Biochemist: The target is a bacterial DUF2171 domain-containing protein: MPDTSQIKEHMDVISSDKKTVGKVDHLEGADKIKLTKQSSPDGDHHHFIPVAWIDHVDQHVHLTKSGADITAHWEHEGRK

The starting binder is a nanobody: EVQLAESGGGLVEPGGSLRLSCAASGRTVSNFVLGWGRQAPGKQRELVATINSFGHTYYVDSVKGRFTISRDNAKNTVYLQMNSLKPEDTAVYYCNALDSDDYRESYESWGQGTQVTVSS

In silico complex, binder last:
């Protein structure tokens, strides 16, 4: 498991193809990163990234998936 | 405060194209979600397309493949390219700017609207 202790609000979330796909709102529980509403296409919902997708964390949260994969598969707010 | 000014509306034949522009002023909107809504007579305003600061887009199903939203942050402007227009696209089109960060109060602004009429 990547070290999530360095993940802070407002950090950029970076895809494997080096696109900024959103910003961190906060860690949700032990296993998800909640992204800001402004990271969603309509600006009115949150999306969630599994911590399992993290490649590494520096000033940014770097993911193992491409931007297209992330936006195609990320969890929407209100899903069970 | 953000002021929004739409342009590019008009009368067009079915199958035609229009390009709407919306210039924002008062403050920079580069971190806002920008979008377009429309309101046909006797109907509620519906969201048509949005684009966030990361380039993620949303389209209502009725316009997918025909409309393209884009933004130019250097010009503080959002555009809607409307192709293959149909009579049911007839409406007043409104520009929208949304800043809904959970850490601050949400802010939303709408423009005054530009009429699009699709008629033979």
């Amino acid at each position: 498991m990547p070290d999530t202790s360095q993940i802070k609000e407002h950090m950029d979330v970076i895809s494997s193809d080096k696109k900024t796909v959103g910003k961190v709102d906060h860690l949700e529980g032990a296993d998800k990163i909640k992204l800001t509403k402004q990271s969603s296409p309509d600006g009115d919902h949150h999306h969630f990234i599994p911590v399992a997708w993290i490649d590494h964390v520096d000033q940014h949260v770097h993911l193992t998936k491409s931007g297209a994969d992330i936006t195609a598969h990320w969890e929407h707010e209100g899903r069970k | 405060e953000v002021q929004l000014a739409e342009s590019g509306g008009g009368l067009v034949e079915p199958g035609g194209s229009l390009r709407l522009s919306c210039a924002a002023s008062g403050r920079t909107v580069s971190n806002f979600v920008l979008g377009w809504g429309r309101q046909a007579p006797g109907k509620q305003r519906e969201l048509v397309a949005t684009i966030n600061s990361f380039g993620h887009t949303y389209y209502v199903d009725s316009v997918k493949g025909r409309f393209t939203i884009s933004r130019d942050n250097a010009k503080n402007t959002v555009y809607l390219q409307m192709n293959s227009l149909k009579p049911e696209d007839t409406a007043v089109y409104y520009c929208n700017a949304l800043d809904s960060d959970d850490y601050r109060e949400s802010y939303e602004s709408w423009g005054q609207g530009t009429q699009v009429t699709v008629s033979s």

How does it sit?

Structural biologist: Mostly against the target's short K37–S39 helix and the S40–D44 loop after it. The binder's CDR2 hydrogen-bonds to target backbone through T50, N52 and H56, with F54 packed alongside. CDR1 touches the loop, and CDR3 runs from there toward target H46, D25 and E9. Numbering is sequential along each chain, not an antibody scheme. All the structures and outcomes here are computed, not measured.

Biochemist: Binder T50 hydrogen-bonds to the backbone of target P41. What does T50V do?

Structural biologist: It is predicted to be very harmful, leaving no reliable binding pose. Valine has nearly threonine's shape but no hydroxyl, so that hydrogen bond is probably what matters.

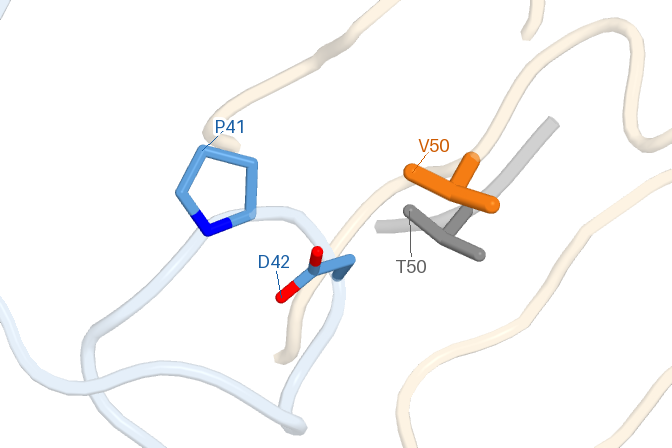
T50V near target P41 and D42, with the old side chain gray, the new one orange and target residues blue. These views use one predicted model apiece and draw its polar contacts as dashes; the description keeps to bonds found in a majority of the models.

Biochemist: Binder Y103 hydrogen-bonds to target E9 and D25, and lies against both and H10. What about Y103F?

Structural biologist: That is predicted to be harmless, with no real gain. The ring still meets E9 and H10, while binder D102 picks up a hydrogen bond to target K37's backbone. The hydroxyl seems dispensable.

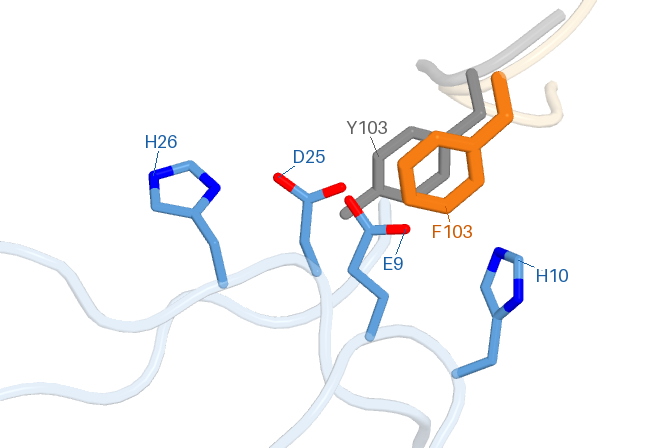
Y103F with target E9, H10, D25 and H26.

Biochemist: And Y103Q, which replaces the ring at that same patch?

Structural biologist: This too is computed to be neutral. Glutamine makes no lasting contact, suggesting that the patch contributes little.

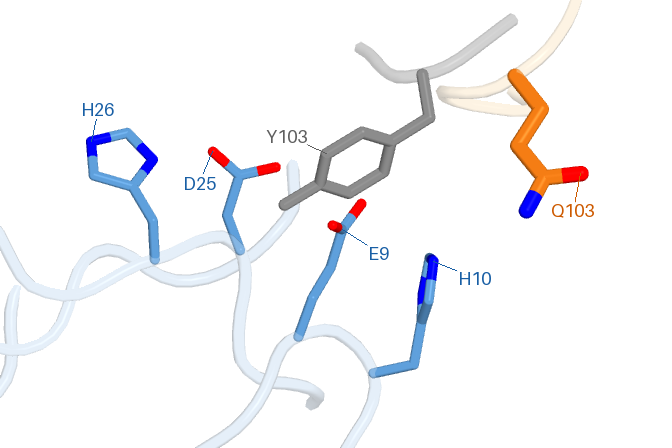
Y103Q with target E9, H10, D25 and H26.

Biochemist: Binder F54 rests on target T20, V21, G22, Q38 and S39. How does F54L fare?

Structural biologist: It is computed to be strongly unfavorable, and the complex can't be modelled with confidence. Glycine leaves the strand's backbone exposed at G22, and a flat ring probably covers that surface better than branched leucine.

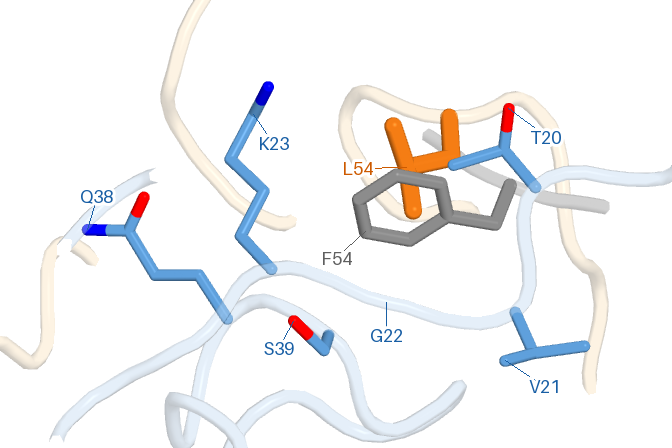
F54L with target T20–K23, Q38 and S39.

Biochemist: In CDR1, V33 touches target D42. What happens with V33Y?

Structural biologist: The substitution is predicted to be severely harmful. No dependable pose emerges, perhaps because tyrosine is too bulky to fit against the target loop.

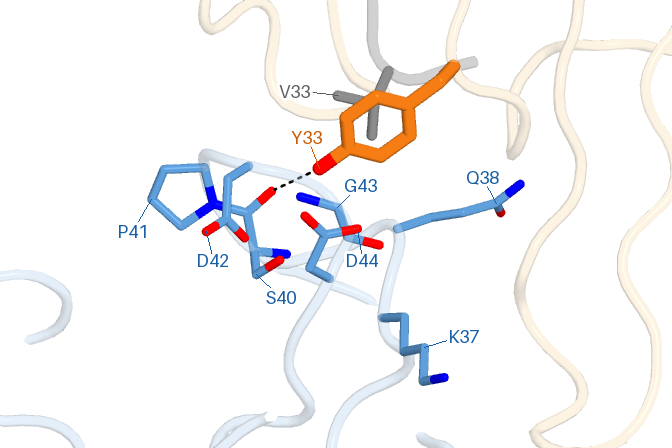
V33Y with target K37, Q38 and S40–D44.

Biochemist: Binder D102 forms a salt bridge with target K37 and a hydrogen bond to H46, but sits near the like-charged D25. And D102T?

Structural biologist: It is predicted to be harmless, though no better. Threonine keeps no consistent contact. Losing the attraction may be offset by losing the repulsion.

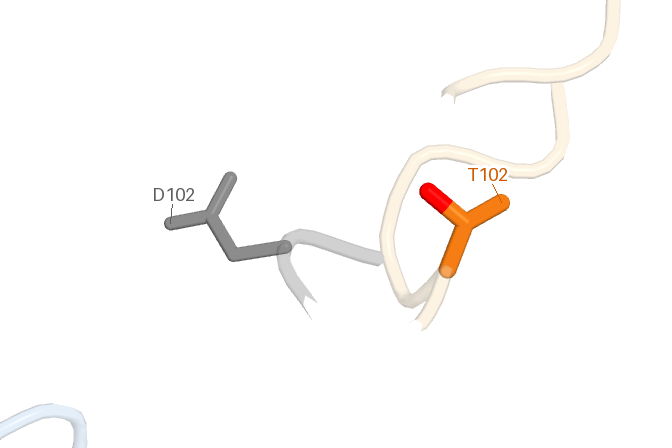
D102T, with the old binder laid onto the new pose and no target residue close enough to draw.

Biochemist: What about F54V, at the ring that spans target T20–G22, Q38 and S39?

Structural biologist: That mutant is computed to be highly unfavorable, with no trustworthy pose. As with leucine, hydrophobicity alone apparently can't replace the broad aromatic face.

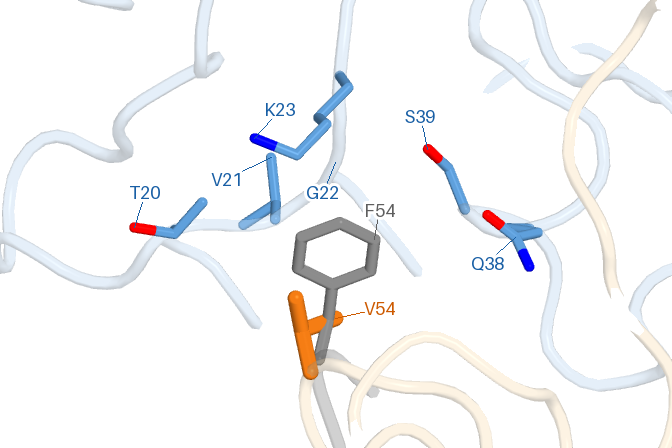
F54V laid onto the earlier design's pose, with target T20–K23, Q38 and S39.

Biochemist: Binder S100 hydrogen-bonds to the backbone of target G43. What does S100I do?

Structural biologist: It is predicted to be very harmful, and the binder finds no convincing placement. Isoleucine removes the hydroxyl and adds bulk beside a polar loop, and either could be responsible.

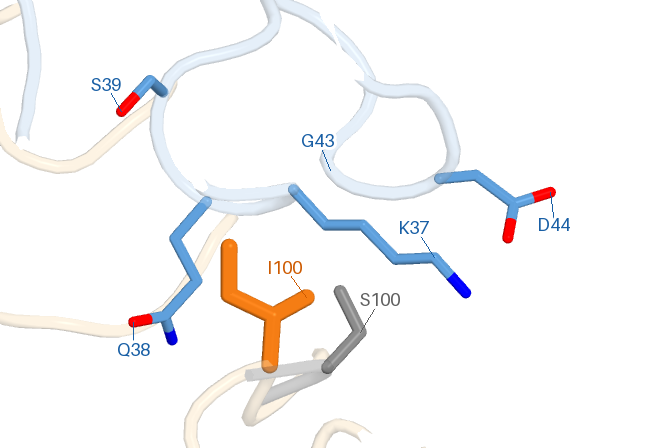
S100I laid onto the earlier design's pose, with target K37–S39, G43 and D44.

Biochemist: Binder Y58 only grazes target P41. How about Y58G?

Structural biologist: The change is computed to be neutral. Glycine stays in marginal contact with P41, so the ring seems to add little in this design.

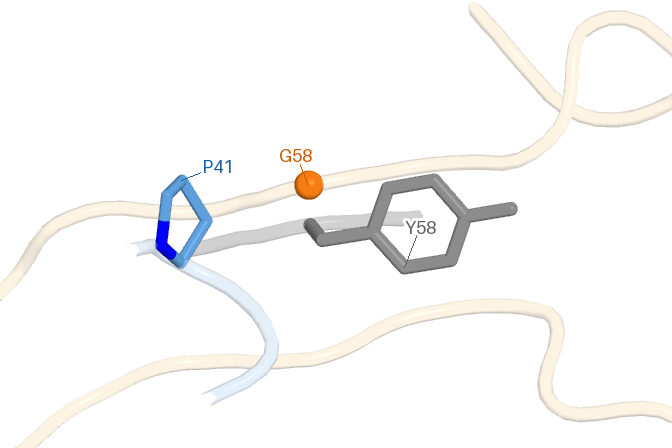
Y58G beside target P41.

Biochemist: Binder D99 hydrogen-bonds to target Q38. And D99P?

Structural biologist: Proline there is computed to be strongly unfavorable, without a credible pose. It removes the carboxylate and restricts the backbone, so a lost bond or a distorted CDR3 could explain it.

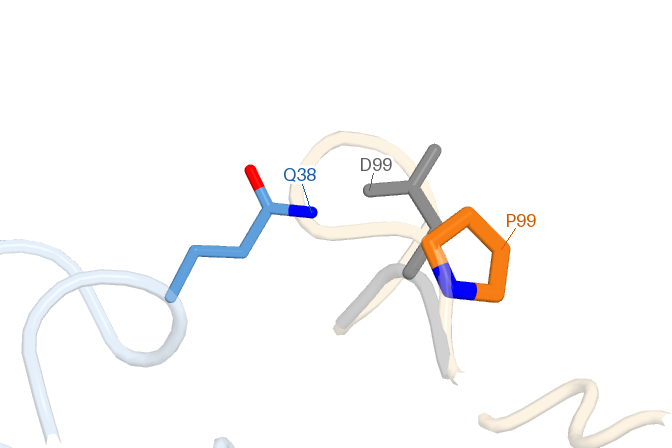
D99P laid onto the earlier design's pose, with target Q38.

Biochemist: Binder N31 just brushes target Q38. What comes of N31S?

Structural biologist: It is predicted to be harmless and brings no benefit. Serine has no stable contact, but there was probably little to lose. The starting design remains the current lead.

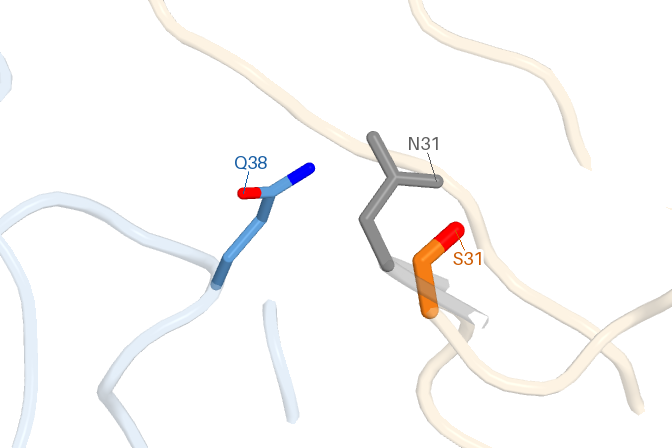
N31S near target Q38.

Biochemist: Binder T57 makes only a glancing contact with target P41. What about T57L?

Structural biologist: That is computed to be favorable, and the mutant becomes the current lead. Leucine hardly touches P41 either, so the contacts don't explain the gain.

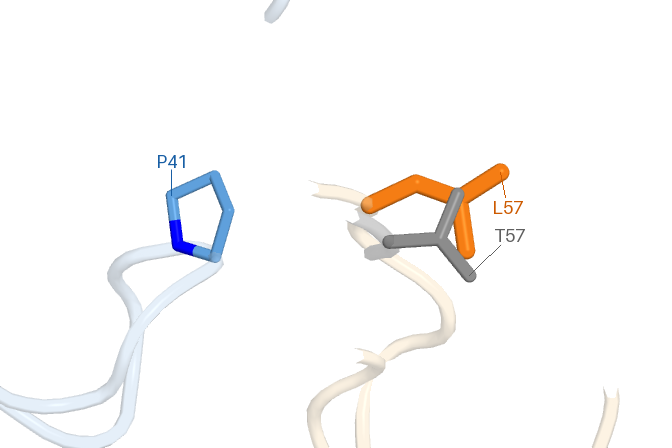
T57L beside target P41.

Biochemist: On that background, L98 lies against target G43. How does L98M do?

Structural biologist: It is predicted to be harmful, so L98 stays. Methionine still meets G43, while binder Y103 loses its hydrogen bond to target E9. That bond looked dispensable earlier, so the cause is unclear, though a more flexible side chain may support CDR3 less well.

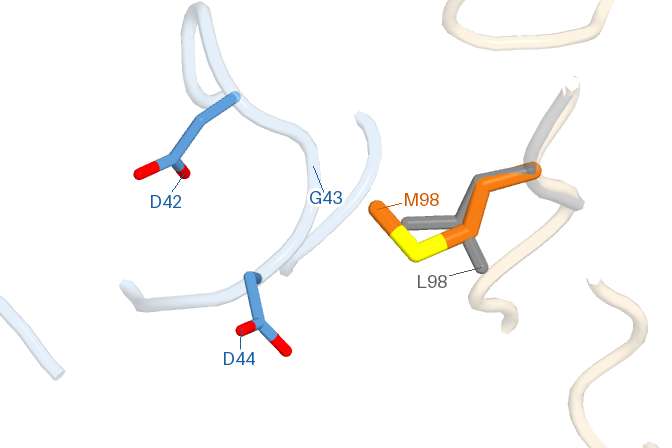
L98M with target D42, G43 and D44.

Biochemist: F54 covers target T20–G22, Q38 and S39. What does F54V do alongside T57L?

Structural biologist: Again it is computed to be highly unfavorable, with no reliable pose. The nearby leucine doesn't appear to compensate for the missing ring.

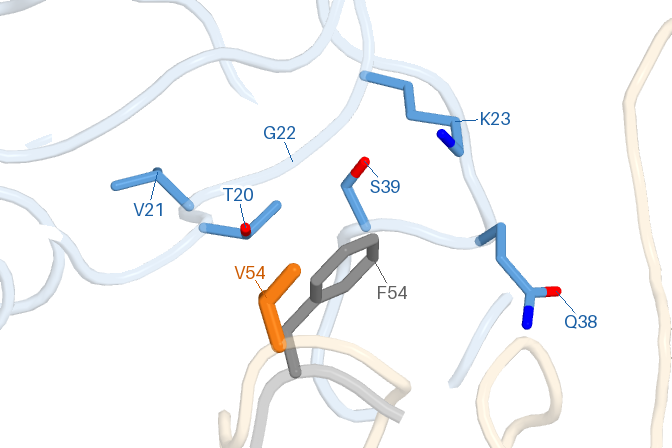
F54V with target T20–K23, Q38 and S39.

Biochemist: And N31S in the current lead, where the asparagine skims target Q38?

Structural biologist: It is predicted to be harmless here too, and isn't kept. Serine again makes no persistent contact, which fits a position at the rim of the interface.

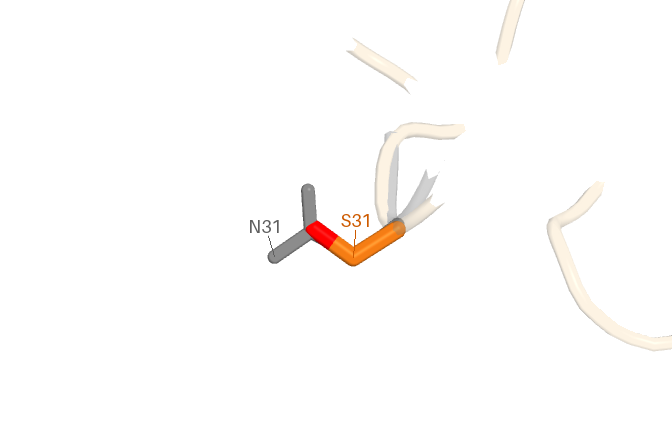
N31S, with no target residue close enough to draw.

Biochemist: In the current lead, V33 rests on target D42 and G43. What about V33T?

Structural biologist: It is predicted to be helpful and is carried forward. Threonine touches the same residues, but the CDR3 contacts shift. Binder L98 now reaches target D44, and S100 trades its hydrogen bond to G43's backbone for one to D44. Binder D102 regains its salt bridge with K37 and no longer sits close to D25, while Y103 loses its bond to E9. Threonine keeps valine's size, unlike tyrosine, and its polarity plausibly suits this acidic loop, although the gain may come through CDR3.

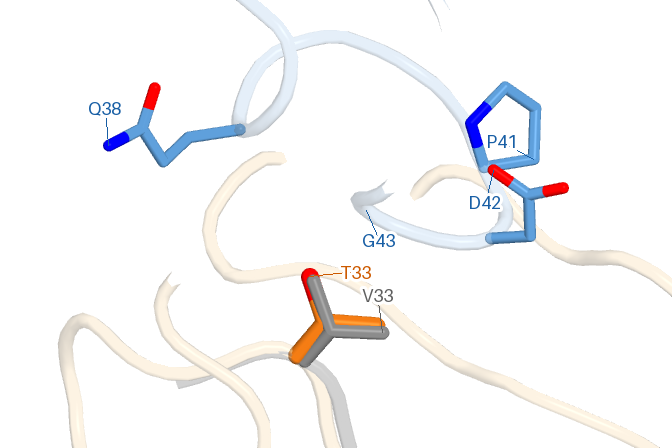
V33T with target Q38, P41, D42 and G43.

Biochemist: Which design comes out best overall?

Structural biologist: The V33T/T57L mutant: EVQLAESGGGLVEPGGSLRLSCAASGRTVSNFTLGWGRQAPGKQRELVATINSFGHLYYVDSVKGRFTISRDNAKNTVYLQMNSLKPEDTAVYYCNALDSDDYRESYESWGQGTQVTVSS

Together the substitutions are computed to be strongly favorable relative to the start, though the modelled interface carries only moderate confidence.

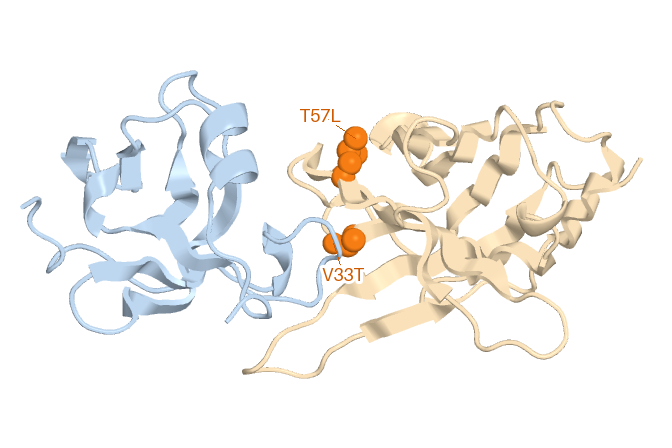
The whole final complex, with the target pale blue, the binder pale orange and the side chains that differ from the start as orange spheres.

Biochemist: So what does this target want from a binder?

Structural biologist: The predictions favor a close fit around the target's Q38–D44 stretch and the neighboring V21–G22 strand. On the binder, that means an aromatic ring at F54 and a hydroxyl at T50 for the backbone of P41. Binder N52 and H56 also hydrogen-bond to target backbone, but no mutant tests them.

Against the acidic loop, the predictions favor compact polar side chains, threonine at 33 and serine at 100, with leucine over methionine at 98 and aspartate kept at 99 for target Q38. Leucine is preferred to threonine at 57, for no evident reason. Binder positions 31, 58, 102 and 103 tolerate the substitutions tried, despite the attractive-looking bonds that D102 and Y103 make.

The changes to avoid are those predicted to cost the pose: a smaller aliphatic side chain at 54, loss of the hydroxyl at 50, a bulky residue at 33 or 100, and proline at 99.